# Shaping a nanobody against a bacterial acetyltransferase

A lone tryptophan sits in a loop at the binding site, near a short helix and strands that mix hydrophobic side chains with glutamates. It belongs to the target, [ribosomal protein bS18]-alanine N-acetyltransferase from Rhodobacterales. All structures and binding changes here come from a model's predictions, not from measurements.

Target sequence: MRLSAEELAALSARAYIHMKPWNAPAFAGTLEQPASLLVSEPGGFVLGLVVLDEAEILALATDPSLQRQGVGRRLLEAFEAEASTRGAKTVFLEVAAANSPAQRFYSACGYTLTGRRKGYYRHADGTRDDALLMRRALT

Starting nanobody: QWQLVESGGGLVQAGGSLRLSCTASGFTDSWAHFGWYRQTAGNEREWVAFITSRGSTSYADSVKGRFTISRDNAKNTVYLQMNSLKPEDTAVYYCAAIAKPFALESWGQGTPVTVSS

Predicted complex (target, then binder):
Amino acid sequence: MRLSAEELAALSARAYIHMKPWNAPAFAGTLEQPASLLVSEPGGFVLGLVVLDEAEILALATDPSLQRQGVGRRLLEAFEAEASTRGAKTVFLEVAAANSPAQRFYSACGYTLTGRRKGYYRHADGTRDDALLMRRALT
Amino acid sequence: QWQLVESGGGLVQAGGSLRLSCTASGFTDSWAHFGWYRQTAGNEREWVAFITSRGSTSYADSVKGRFTISRDNAKNTVYLQMNSLKPEDTAVYYCAAIAKPFALESWGQGTPVTVSS
Repeated sequence: MRLSAEELAALSARAYIHMKPWNAPAFAGTLEQPASLLVSEPGGFVLGLVVLDEAEILALATDPSLQRQGVGRRLLEAFEAEASTRGAKTVFLEVAAANSPAQRFYSACGYTLTGRRKGYYRHADGTRDDALLMRRALT
Repeated sequence: QWQLVESGGGLVQAGGSLRLSCTASGFTDSWAHFGWYRQTAGNEREWVAFITSRGSTSYADSVKGRFTISRDNAKNTVYLQMNSLKPEDTAVYYCAAIAKPFALESWGQGTPVTVSS
């Protein structure tokens, strides 16, 4: 089942507490890019880009009400499988250094830390946070 | 927020070349991915080329070998070098960016390209 741009935005607004969530036009515009890959179900999604042999996760969100049901891991595995079908050999992402739950989630799913970018994220209040680069080989 | 401004379009004879530019204002680092798109009257917008923040490029089959996308991060500018132009390349060309948290939200007016036979 594929969520609409409006449903993706609504889920993001419920799930994101550290960063400003994308709005519906931003999701719609990104989905127009042919490199985009969306995997979704009613309680969550993974949105990314697949270009040549690389895939990047742009956003992952799960409904807080569905925790402990494995939704995020299931969606991430489906994203990785489809990215591999498109020719991706690696998946990477950036996550805020302050976002320990997301870091633990990706580490449990086989991602490893490969880099750090100081002050990468700018929050609306003017504060900055580092980005951690994490990746996983698919083959 | 930030804006994308396309330029460099015009009228050119078949076989000729043009270089399009897309300059981002309000955005100061190299983390964005950029794409070029084109649209003819009555048709859906068509993807042409894409460059990732890491420099990987991809092209629509119709332009492979003729078009080259590149970026100059110091100028916040992305280029589309269009060589061996054909009349079917006639379109309005748009650029778009994907950057966290600023995904593509809207399209501008674009830059028109006309290739005469």

Numbering is sequential along each chain, not by an antibody scheme. Each mutant is built from and compared with the current lead, initially the starting nanobody.

## 1. Binder positions 57, 98 and 105

What happens with leucine in place of Thr57, methionine in place of Ile98 and isoleucine in place of Glu105?

The mutant is predicted to bind more weakly. In the current lead's CDR3, Ile98 rests against target Thr30 and Leu58, and Glu105 against target Ala26, while Thr57 in CDR2 has no steady partner. The mutant cannot be placed reliably, leaving the cause open.

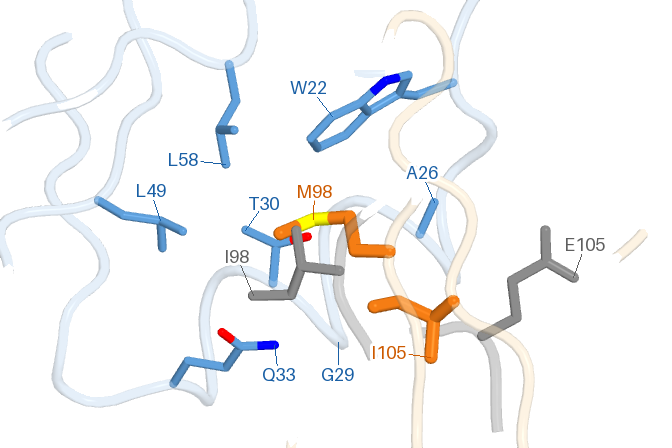
Methionine in place of Ile98 and isoleucine in place of Glu105, with old side chains gray, new ones orange and target residues, including Ala26, Thr30 and Leu58, blue. Only one of the repeated predictions is pictured each time, with dashes for its possible hydrogen bonds; the text counts only contacts that most of the models share.

## 2. Binder positions 33 and 57

How does lysine in place of His33 fare alongside methionine in place of Thr57?

Weaker binding is predicted, with no dependable pose. His33 in CDR1 lies against target Leu49 and hydrogen-bonds to target Glu56. Lysine could complement that glutamate's charge but may lack the ring's fit.

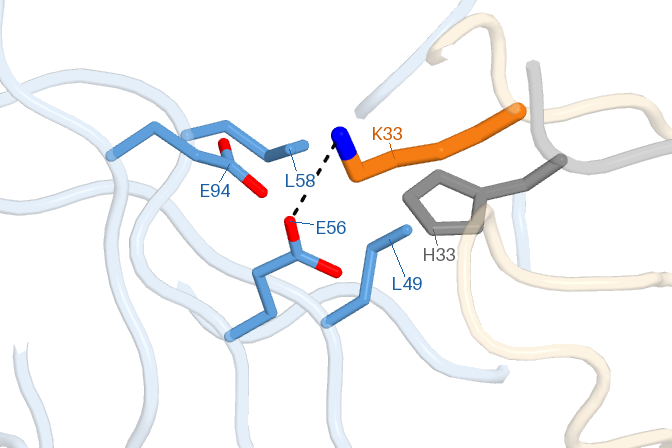
Lysine in place of His33, near target Leu49 and Glu56.

## 3. Binder positions 31 and 33

What about arginine in place of Trp31 and tyrosine in place of His33?

This CDR1 mutant is expected to bind more weakly, and its placement is uncertain. Trp31 packs against target Arg117 and Tyr120, so arginine might meet charge repulsion, while tyrosine might crowd the histidine's site.

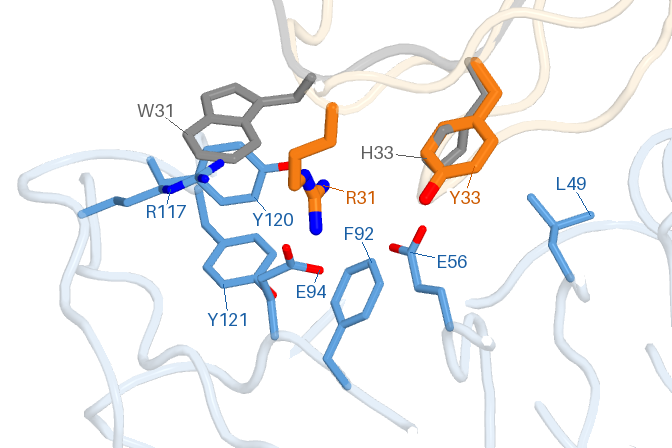
Arginine in place of Trp31 and tyrosine in place of His33, overlaid on the earlier pose near target Glu56, Arg117 and Tyr120.

## 4. Binder positions 50 and 56

How does CDR2 respond to histidine in place of Phe50 and valine in place of Ser56?

Predicted binding weakens, and no clear pose emerges. Phe50 covers target Gln33 and Leu49, whereas Ser56 only grazes target Val51 and Leu52. A more polar ring on that leucine is a plausible cost.

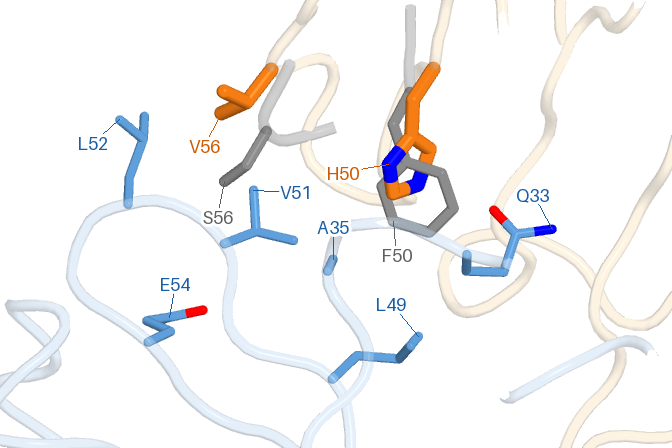
Histidine in place of Phe50 and valine in place of Ser56, near target Gln33, Leu49 and Val51.

## 5. Binder positions 31 and 100

What follows from arginine in place of Trp31 and leucine in place of Lys100?

The mutant is modelled as binding more weakly. It gives up both the CDR1 aromatic ring and the CDR3 lysine's salt bridge to target Glu94. Without a trustworthy pose, either loss could be responsible.

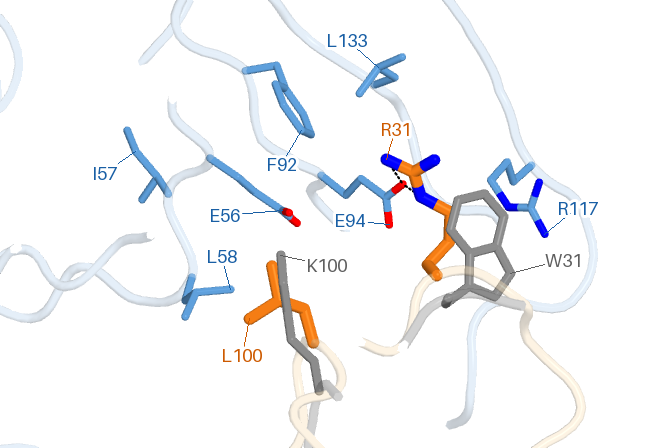
Leucine in place of Lys100 and arginine in place of Trp31, near target Glu94 and Arg117.

## 6. Binder positions 102 and 104

Does binding shift with glutamate in place of Phe102 and arginine in place of Leu104?

Predicted binding is about the same, so the current lead stays. Glu102 brushes target residues including Trp22 and Arg122, Arg104 loses a faint touch on target Ala26, and binder Lys100 gains contact with target Glu56. Both edited CDR3 positions seem peripheral enough to accept charge.

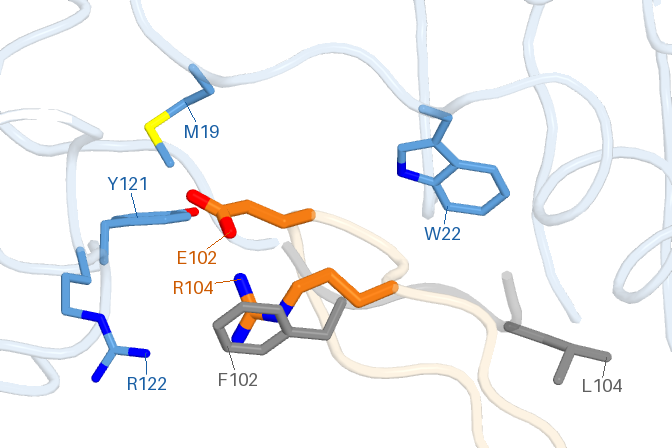
Glutamate in place of Phe102 and arginine in place of Leu104, with the old binder overlaid on the new pose near target Trp22 and Arg122.

## 7. Binder positions 57 and 104

What if alanine in place of Thr57 accompanies arginine in place of Leu104?

The prediction hardly moves, and neither edit is kept. Ala57 skims target Val51 and Leu52, while Arg104 finds no lasting partner. Neither position appears to bear much of the interface.

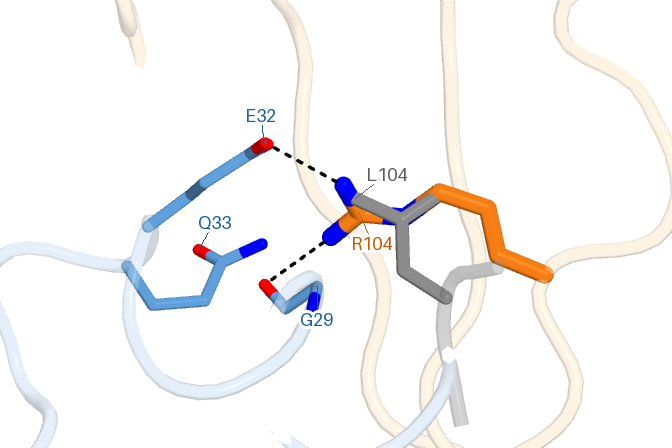
Arginine in place of Leu104, with target Gly29, Glu32 and Gln33.

## 8. Binder positions 54 and 100

What comes of glycine in place of Arg54 and proline in place of Lys100?

This mutant is predicted to bind more weakly and has no reliable pose. The edits remove the side chains that form salt bridges with target Glu54 and Glu94, and may also reshape CDR2 and CDR3.

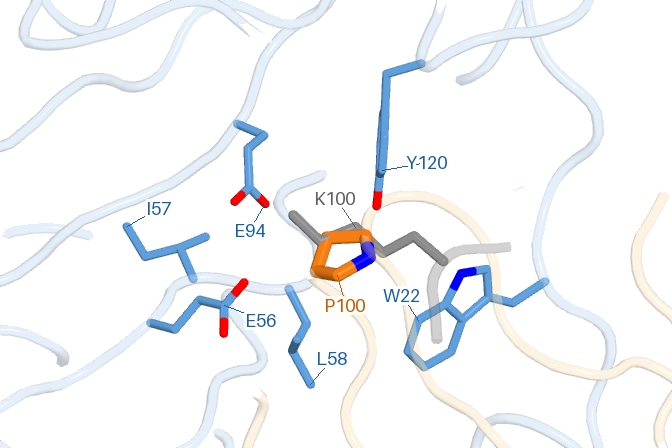
Proline in place of Lys100, near target Glu56, Leu58 and Glu94.

## 9. Binder positions 31 and 105

How does tyrosine in place of Trp31 fare with phenylalanine in place of Glu105?

The mutant is predicted to bind more tightly and becomes the current lead. Tyr31 preserves the packing against target Arg117 and Tyr120. Phe105 extends from target Ala26 to Gly29, and framework Arg45 gains a salt bridge to target Glu32. The helix's small residues probably leave room for a flat ring, though neither edit is tested alone.

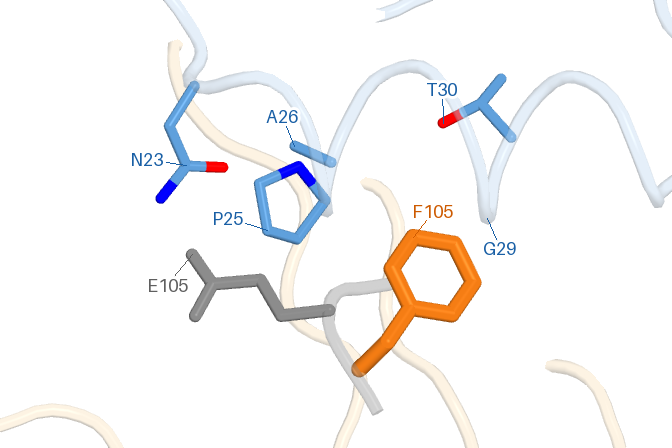
Phenylalanine in place of Glu105, near target Ala26 and Gly29.

## 10. Binder positions 98 and 100

What does leucine in place of both Ile98 and Lys100 do?

Computed binding weakens. Leu98 still meets target Trp22 and Leu58 but loses Thr30. Leu100 lies against target Leu58 and Tyr120, without the lysine's salt bridges to Glu56 and Glu94. Hydrophobic contact seems a poor substitute beside these acids.

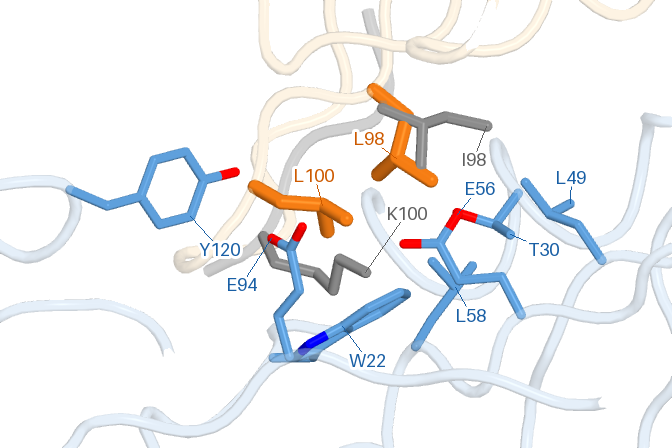
Leucine in place of Ile98 and Lys100, near target Thr30, Glu56 and Glu94.

## 11. Binder positions 54 and 102

What about histidine in place of Arg54 and methionine in place of Phe102?

The mutant is expected to bind more weakly. His54 meets target Phe92, but the salt bridge to target Glu54 disappears, as does binder Arg45's to target Glu32. Position 102 makes only glancing contact either way, so the lost bridges are the likelier cause.

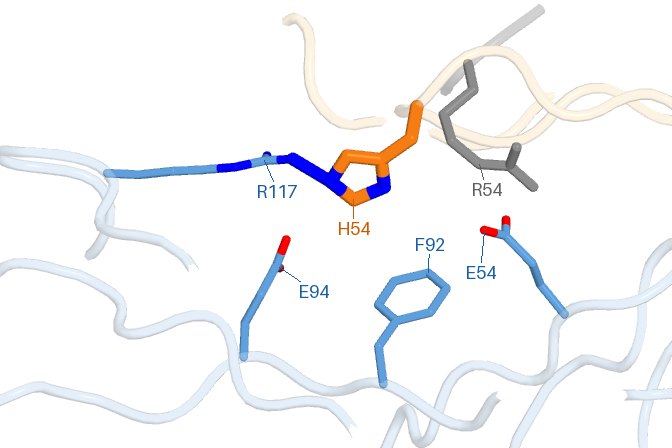
Histidine in place of Arg54, near target Glu54 and Phe92.

## 12. Binder positions 54 and 58

What happens with tryptophan in place of Arg54 and leucine in place of Ser58?

Far tighter binding is predicted, and both CDR2 edits join the current lead. Trp54 trades the salt bridge to target Glu54 for packing against target Glu56 and Phe92. Binder Leu58 reaches target Val51, where serine had no steady contact. Together they probably bury more of the strands' hydrophobic surface.

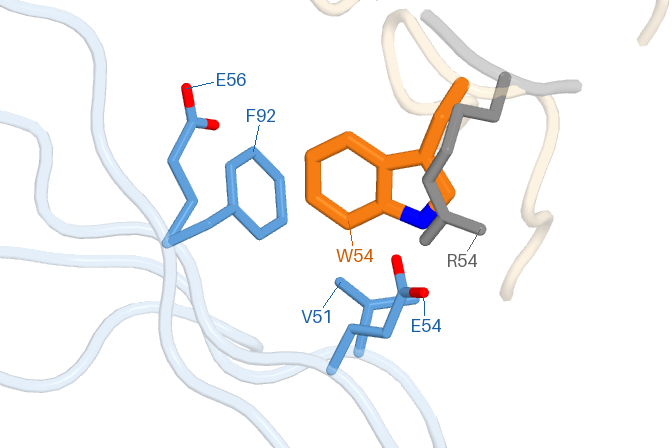
Tryptophan in place of Arg54, near target Glu54, Glu56 and Phe92.

## 13. Binder positions 50 and 103

What follows from glycine in place of Phe50 and leucine in place of Ala103?

This mutant is predicted to bind far more weakly. Glycine abandons target Gln33 and Leu49, probably leaving a gap. In CDR3, Ala103 nestles against target Trp22, but the bulkier leucine merely brushes target Ala26. Binder Arg45 also loses its salt bridge.

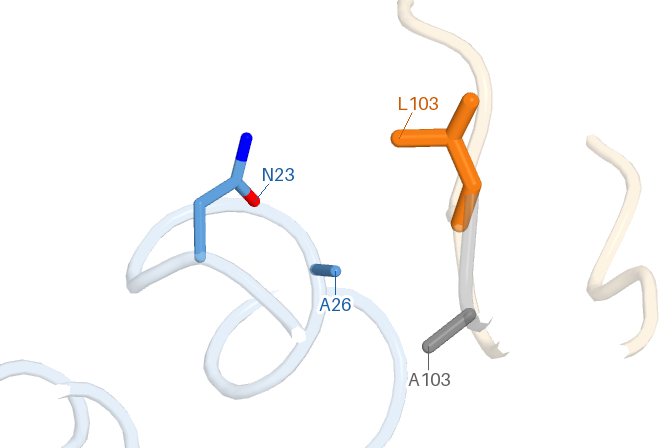
Leucine in place of Ala103, with the old binder overlaid on the new pose near target Asn23 and Ala26.

## 14. Binder positions 50 and 54

How does threonine in place of Phe50 combine with histidine in place of Trp54?

Predicted binding is far weaker. Thr50 hydrogen-bonds to target Gln33 but leaves Leu49, while His54 keeps target Phe92 and hydrogen-bonds to Arg117. Binder Arg45's salt bridge goes too. The new polar bonds apparently cannot repay the loss of broad aromatic packing.

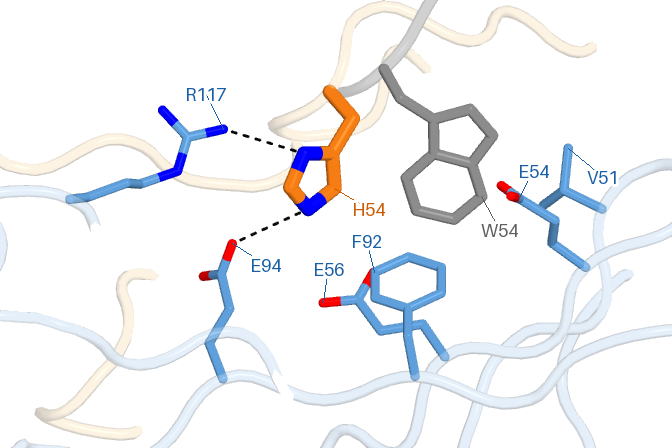
Histidine in place of Trp54, near target Phe92 and Arg117.

## 15. Binder positions 29, 101 and 102

What results from phenylalanine in place of Asp29, alanine in place of Pro101 and glutamate in place of Phe102?

The mutant is predicted to bind more tightly and takes over as the current lead. Position 29 in CDR1 still lacks a steady partner, Ala101 keeps target Tyr120 but loses Tyr121, and position 102 still grazes target Lys20. These contacts do not explain the gain. Binder Ile98 newly reaches target Leu49, and Ala103 reaches target Lys20, suggesting that CDR3 settles differently.

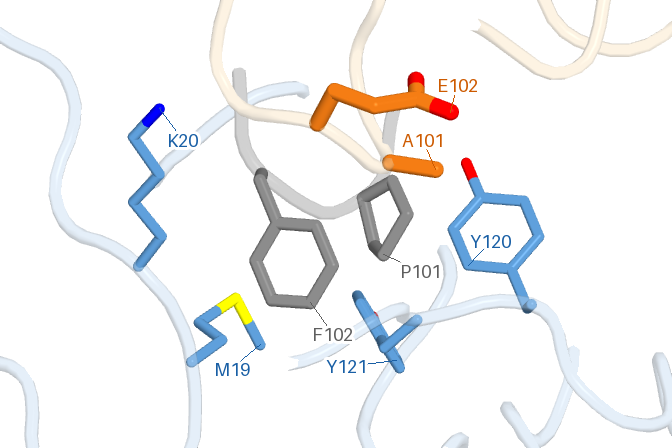
Alanine in place of Pro101 and glutamate in place of Phe102, near target Lys20, Tyr120 and Tyr121.

## 16. Binder positions 101 and 102

What about proline in place of Ala101 and phenylalanine in place of Glu102?

The mutant is modelled as binding far more weakly. Pro101 regains target Tyr121, but binder Ala103 loses target Lys20. Since binder Phe29 remains, the previous gain appears to depend on the CDR3 pair, whose separate shares are unresolved.

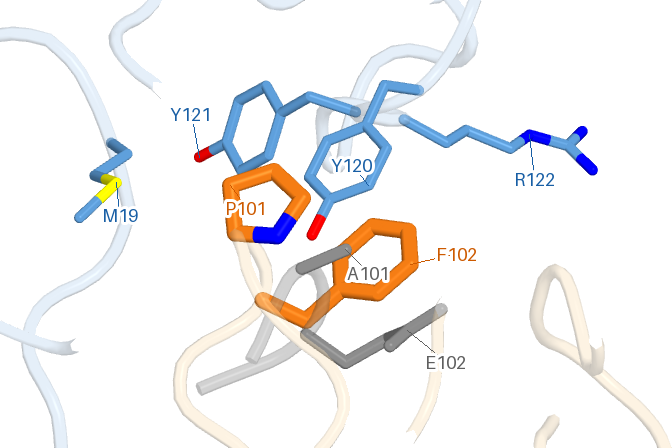
Proline in place of Ala101 and phenylalanine in place of Glu102, near target Tyr120, Tyr121 and Arg122.

## 17. Binder positions 54 and 56

What comes of arginine in place of Trp54 and leucine in place of Ser56?

Predicted binding is essentially unchanged, and the current lead stands. Arg54 restores the salt bridge to target Glu54 and keeps Phe92, while Leu56 turns a light touch into packing against target Val51, Leu52 and Glu54. Leucine may offset losing tryptophan, or mutant 12 may owe much to binder Leu58.

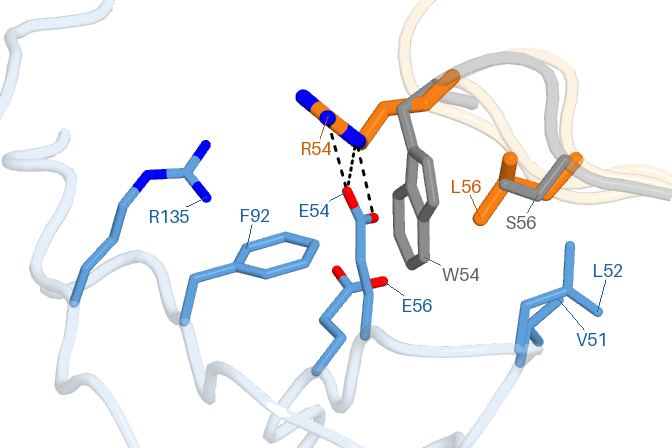
Arginine in place of Trp54 and leucine in place of Ser56, near target Val51, Glu54 and Phe92.

## What this target wants

The overall best is mutant 15, which also carries the edits of mutants 9 and 12. It has a confidently modelled interface and is predicted to bind far more tightly than the start.

Final sequence: QWQLVESGGGLVQAGGSLRLSCTASGFTFSYAHFGWYRQTAGNEREWVAFITSWGSTLYADSVKGRFTISRDNAKNTVYLQMNSLKPEDTAVYYCAAIAKAEALFSWGQGTPVTVSS

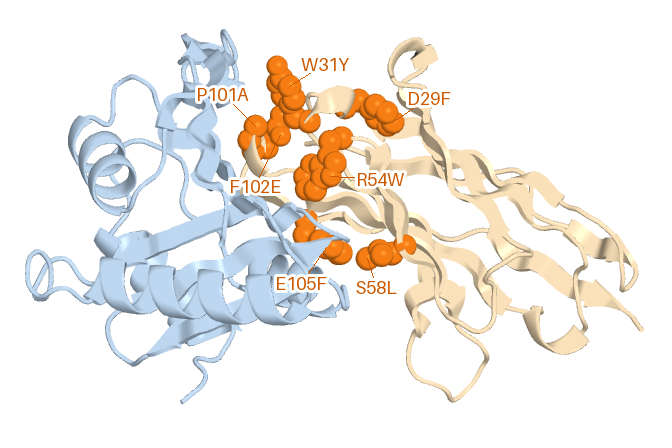
The final complex, with the target pale blue, the binder pale orange and side chains that differ from the start as orange spheres.

The predictions favor broad hydrophobic coverage of the target's strands by binder Phe50, Trp54 and Leu58. Arginine also serves at position 54 when paired with Leu56. They favor an aromatic at 31 against target Arg117 and Tyr120, and binder Ile98 and Phe105 along the helix.

The target's acids call for polar partners: binder His33 for Glu56, Lys100 for Glu56 and Glu94, and framework Arg45 for Glu32. At the CDR3 tip, the preferred combination is small alanines at 101 and 103 flanking Glu102.

Because the edits come in groups, the cautions are inferences. The predictions argue against small or polar residues at binder position 50, glycine or histidine at 54, arginine at 31, bulk at 103, and replacing His33, Ile98 or Lys100.